Target, a blue (type 1) copper domain-containing protein from Nitrososphaerota, possibly one domain of it: MVVVSEPTTIVEPEPEAEPEPEAEPEPEAEPEPEAEPEPEAETSPMTLTISIPKGVGVPGCEETNECYSPYEISVAVGTTVTWINDDIAAHTVTSGNFPEHDGLFDSSIFMSGETFEITFSDARTFDYYCFVHPWMAGTVNVE

Starting design, an 83-residue minibinder: QNTYDLYYYYKDHFLMEIKAERIDKNKFRVEINFTILGTYYGYIVKDGDIYYVYLDNKDGPLVQFEKKDDNTFYYGDGILIRQ

The site consists mostly of target loops, which present the largely hydrophobic F98, P99, I109, F131, V132, P134 and W135. The target's G57, A90 and H133 supply hydrogen bonds. All structures and binding effects here are computed, and none is an experimental result. Each mutant is made from the incumbent, the best binder so far.

### G60M

What does G60M, in strand 6, do?

Prediction: The mutant is expected to bind more weakly and is dropped. Methionine rests against target I88, which glycine only grazes, but binder P61 loses its backbone hydrogen bond to target A90. The added packing may not repay the disturbance to the backbone.

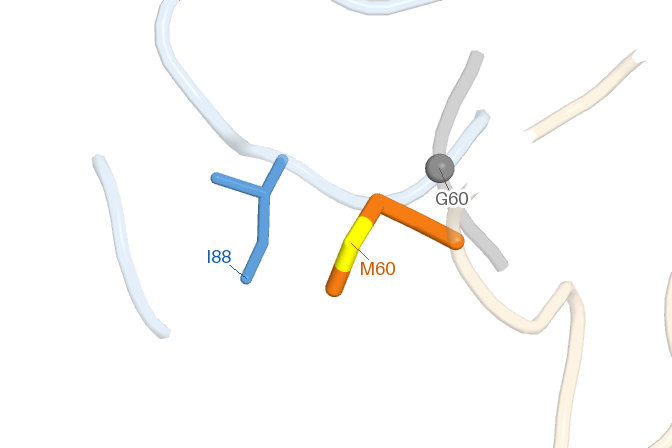
G60M beside target I88, with the old residue gray, the new one orange and the target blue. The close-ups each come from a single predicted structure, whose polar contacts are dashed; a bond that most other predictions lack is treated as absent in the text.

### T35N

How does the loop mutation T35N fare?

Prediction: It is expected to hurt, so T35 stays. Asparagine makes fuller contact with target F131, and binder K58 gains a salt bridge to target E114. However, binder L37 leaves target T92, suggesting a less favorable loop position.

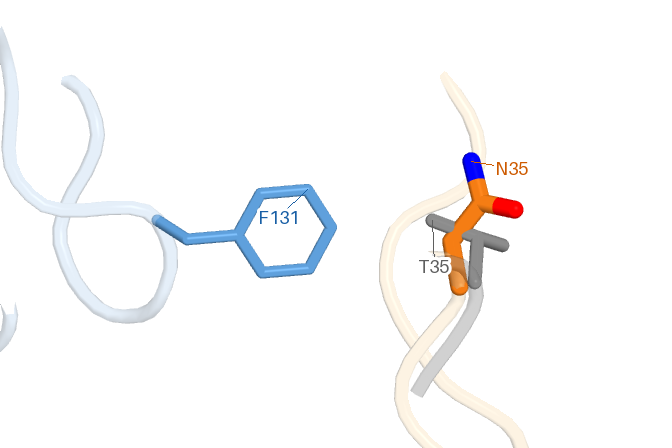
T35N beside target F131.

### L15M, Y40I and L62V

What follows from combining L15M, Y40I and L62V in strands 2, 4 and 6?

Prediction: Much weaker binding is expected, and none is kept. M15 loses target P134 and I40 only skims target I109, although V62 adds target A90. Binder F34 and L37 also lose target V132 and T92, respectively. The hydrophobic fit seems to loosen, but no single mutation can be blamed.

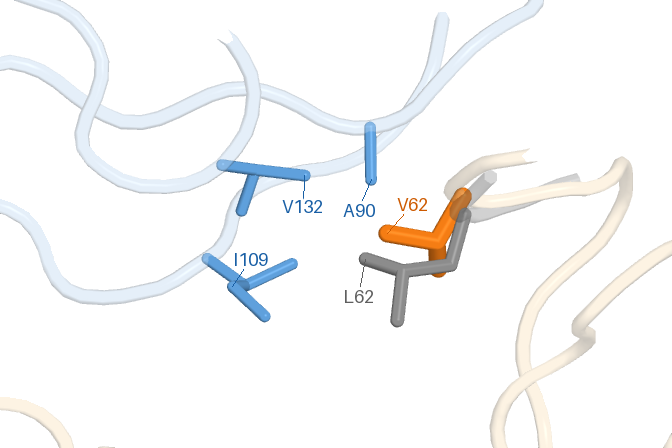
L62V with target A90, I109 and V132.

### L15I

What if strand 2 receives only L15I?

Prediction: This mutant is predicted to bind more tightly and becomes the incumbent. Isoleucine keeps target F98 and F131 while giving up P134. A backbone hydrogen bond from binder G60 to target I88 replaces that from binder P61 to target A90, and binder Y75 stops packing against target H133. A beta-branched side chain may suit this strand, though the contacts do not clearly explain the gain.

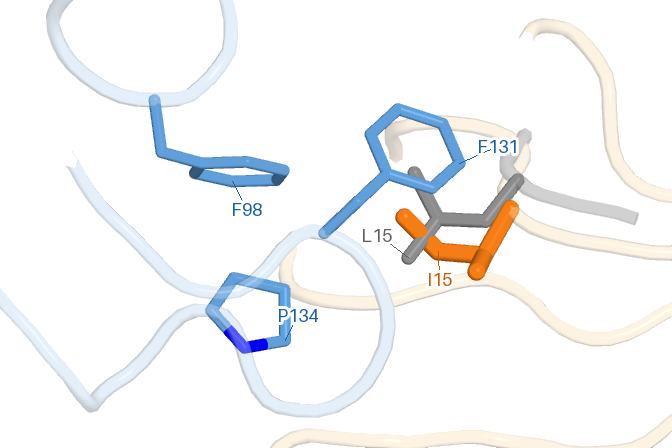
L15I with target F98, F131 and P134.

### H13K

How does H13K, also in strand 2, affect binding?

Prediction: It is expected to hurt greatly and is set aside. Lysine touches target F98 and P99 as histidine does, while the binder's backbone bond moves from target I88 back to A90. These contacts leave the size of the loss unexplained.

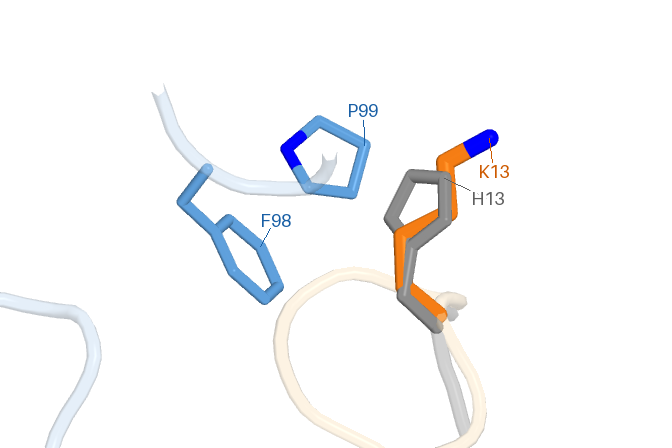
H13K with target F98 and P99.

### D59E

What comes of lengthening an acidic side chain in strand 6 with D59E?

Prediction: The mutant is predicted to bind far more weakly, so D59 remains. Aspartate brushes target I88 and S112, and glutamate only I88. Neighboring binder G60 loses its backbone bond to target I88, so the effect may be indirect.

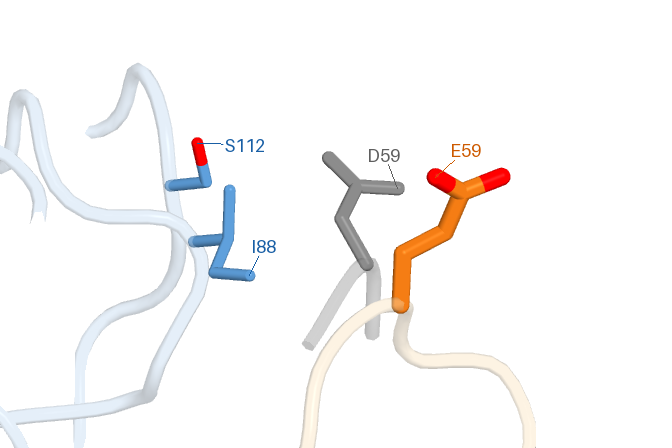
D59E with target I88 and S112.

### F34L

Does F34L, in strand 3, make a difference?

Prediction: Binding is expected to be about the same, and the incumbent stands. Leucine holds target F131 and V132 but loses I109. Among other shifts, the binder trades its backbone bond to target I88 for one to A90, and binder Y75 gains a hydrogen bond to target H133. A smaller hydrophobic residue appears adequate.

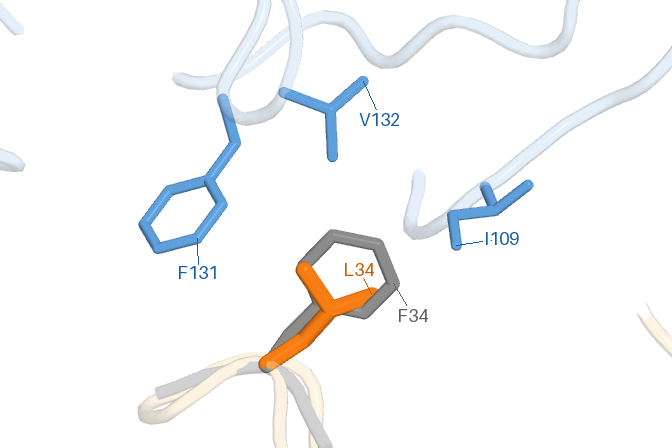
F34L with target I109, F131 and V132.

### H13Y

What about a larger ring in strand 2, through H13Y?

Prediction: Weaker binding is expected, and histidine stays. Both rings lie against target F98 and P99, so the contacts offer no explanation.

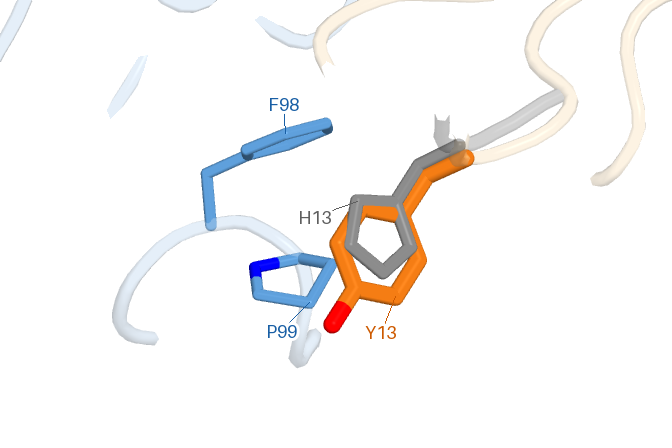
H13Y with target F98 and P99.

### F34Q

How does strand 3 respond to F34Q?

Prediction: The mutation is expected to hurt badly and is discarded. Glutamine retains target F131 but loses I109 and V132. Binder Y8 gains a hydrogen bond to the target V132 backbone, while binder G60 loses its bond to target I88. Since leucine is tolerated, the likely problem is a polar amide on a hydrophobic patch.

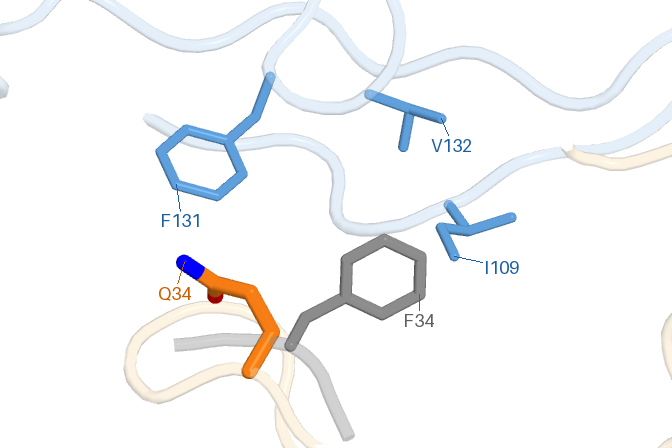
F34Q with target I109, F131 and V132.

### I36M, Y40L and D56E

What happens when the loop mutations I36M and D56E join Y40L in strand 4?

Prediction: The mutant is predicted to bind much more weakly and is not kept. M36 preserves contact with target H101 and F131, and position 56 still has no steady partner. L40 scarcely reaches target I109, and binder G60 loses its bond to target I88. Losing tyrosine's reach may matter, as with Y40I, but neither mutant isolates it.

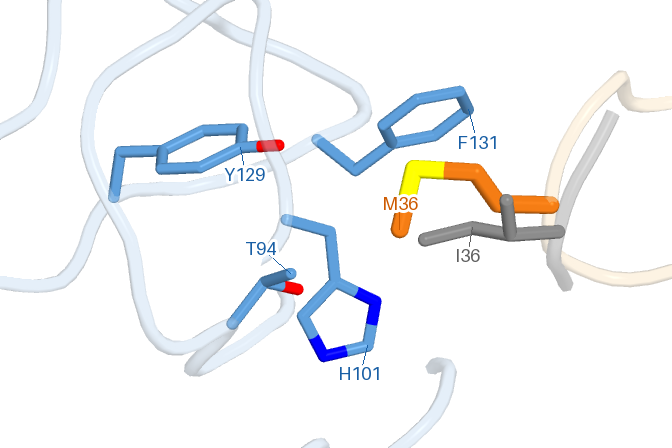
I36M with target T94, H101, Y129 and F131.

### Y10F

What does removing a hydroxyl from strand 1 with Y10F do?

Prediction: It is expected to hurt, so tyrosine remains. Either ring meets target F98, P134 and W135. The backbone bond between binder G60 and target I88 disappears, hinting at an effect away from the mutation.

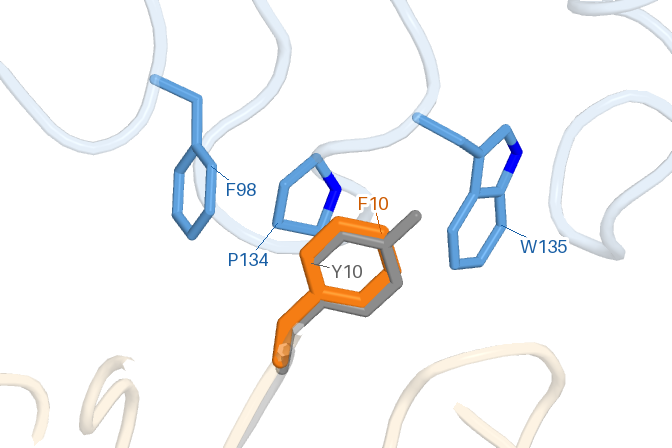
Y10F with target F98, P134 and W135.

### P61Y

How does P61Y play out in strand 6?

Prediction: It is expected to help, giving a new incumbent that also carries L15I. Proline only grazes target A89, whereas tyrosine packs against target I88 and A89 and forms backbone hydrogen bonds with I88 and A90, replacing the bond from binder G60. Binder Y75 shifts from target V58 and P59 to H133. Unlike proline, tyrosine has a backbone NH, which plausibly improves pairing with this target loop.

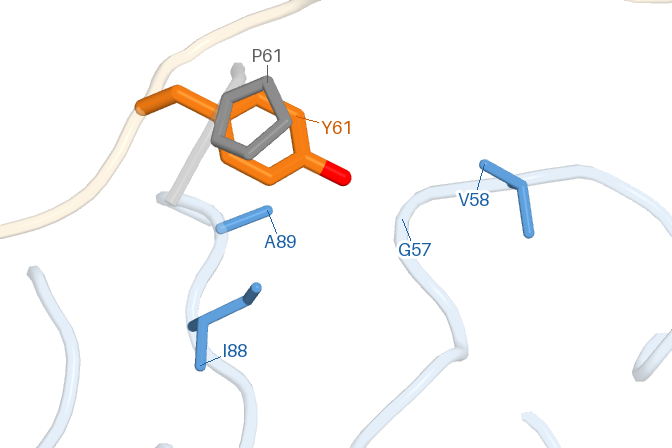
P61Y with target G57, V58, I88 and A89.

### Y61I, L62Q and Y75L

What is the joint effect of Y61I and L62Q in strand 6 and Y75L in strand 7?

Prediction: Far weaker binding is expected, and the incumbent holds. I61 loses the backbone bonds to target I88 and A90. Q62 gives up target V132, though it touches and hydrogen-bonds to A90. L75 lacks tyrosine's hydrogen bonds to target G57 and H133. Any of these losses could contribute.

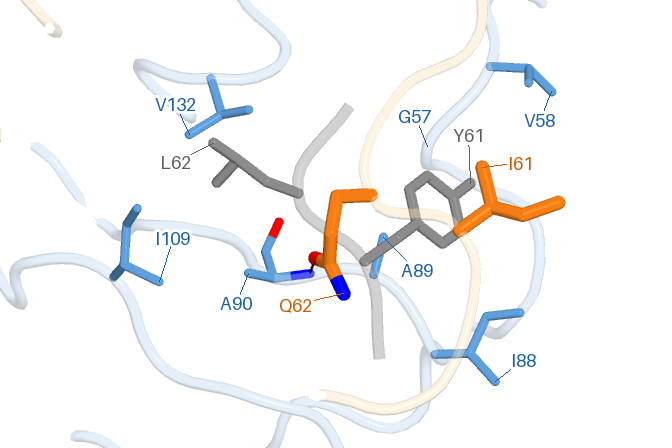
L62Q and Y61I with target G57, V58, I88, A89, A90, I109 and V132.

### L62W

What does a bulkier side chain do in strand 6, with L62W?

Prediction: The mutant is predicted to bind much more weakly, so leucine stays. Tryptophan keeps target V132 and adds A90 and I109, but its backbone no longer bonds to target H133. Binder Y61 loses its bond to target I88, and binder L37 leaves target T92. The large ring may push the strand out of position.

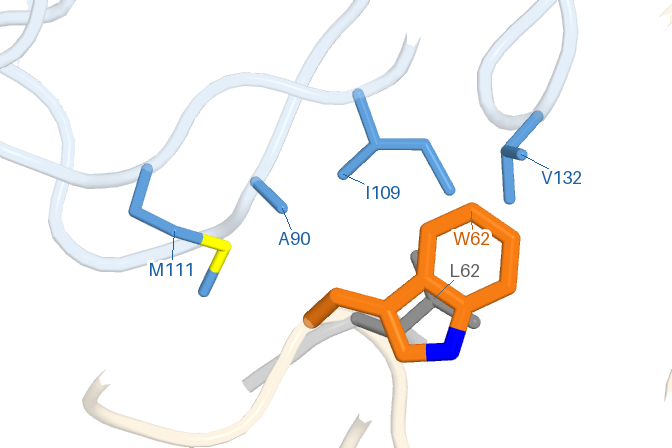
L62W with target A90, I109, M111 and V132.

### Y10F alongside Y61

How does Y10F fare now that the incumbent carries P61Y?

Prediction: Essentially no change in binding is expected, and Y10 is retained. Contacts with target F98, P134 and W135 again persist, and this time nothing is lost elsewhere. The cost of removing the hydroxyl apparently depends on the rest of the binder.

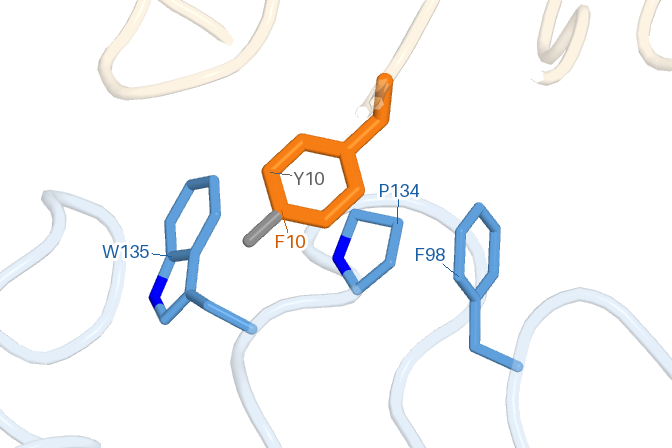
Y10F with target F98, P134 and W135, the old binder laid onto the new pose.

### H13K, I15V and V63M

What results from H13K and I15V in strand 2 together with V63M in strand 6?

Prediction: The combination is predicted to bind more tightly, and all three are kept. K13 holds target P99 but leaves F98, V15 retains target F98 and F131, and M63 settles against target V132, which valine only brushes. Binder L55 and N57 gain target M111, binder Y10 moves from target P134 and W135 to P99, and binder F34 loses target I109. H13K alone is expected to hurt an earlier incumbent, so context seems to matter, and no single mutation can take the credit.

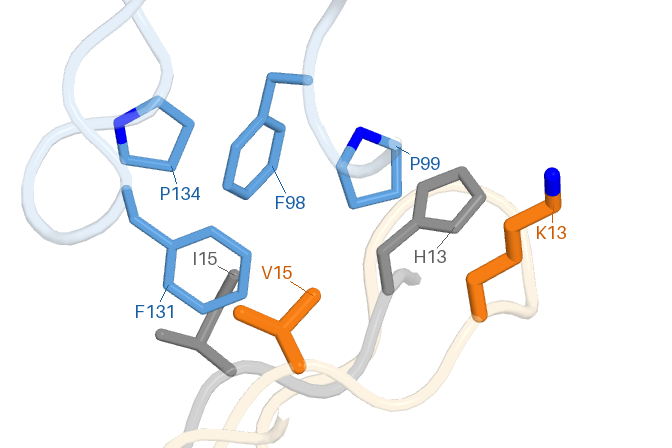
I15V and H13K with target F98, P99, F131 and P134.

### The resulting design

The best design carries H13K, L15V, P61Y and V63M relative to the start. It is predicted to bind far more tightly, with a confidently modelled interface.

Its sequence: QNTYDLYYYYKDKFVMEIKAERIDKNKFRVEINFTILGTYYGYIVKDGDIYYVYLDNKDGYLMQFEKKDDNTFYYGDGILIRQ

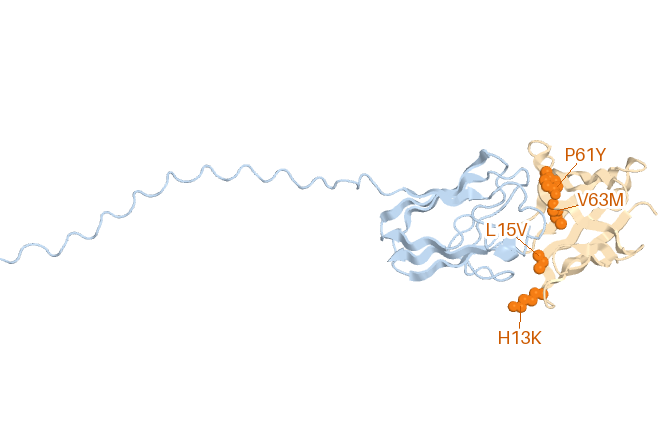
The final complex, target pale blue and binder pale orange, with side chains that differ from the start as orange spheres.

### What does this target want from a binder?

The predictions favor hydrophobic cover for target F98, I109, F131 and V132. On the binder, that means a beta-branched residue at 15, phenylalanine or leucine at 34 and leucine at 62, supported by I36, L37 and Y40. They also favor tyrosine at binder 61, whose backbone pairs with the target loop at A90. Binder Y10 and Y75 provide aromatic contacts with target F98 and W135, respectively. Support for binder Y40, Y75, K13, V15 and M63 comes only from combined mutations.

On the binder, the predictions disfavor polar glutamine at 34, bulky tryptophan at 62, D59E and G60M beside the backbone pairing, T35N in the loop, and H13K or H13Y made alone. Above all, they favor hydrophobic packing that leaves strand 6 hydrogen-bonded to the target.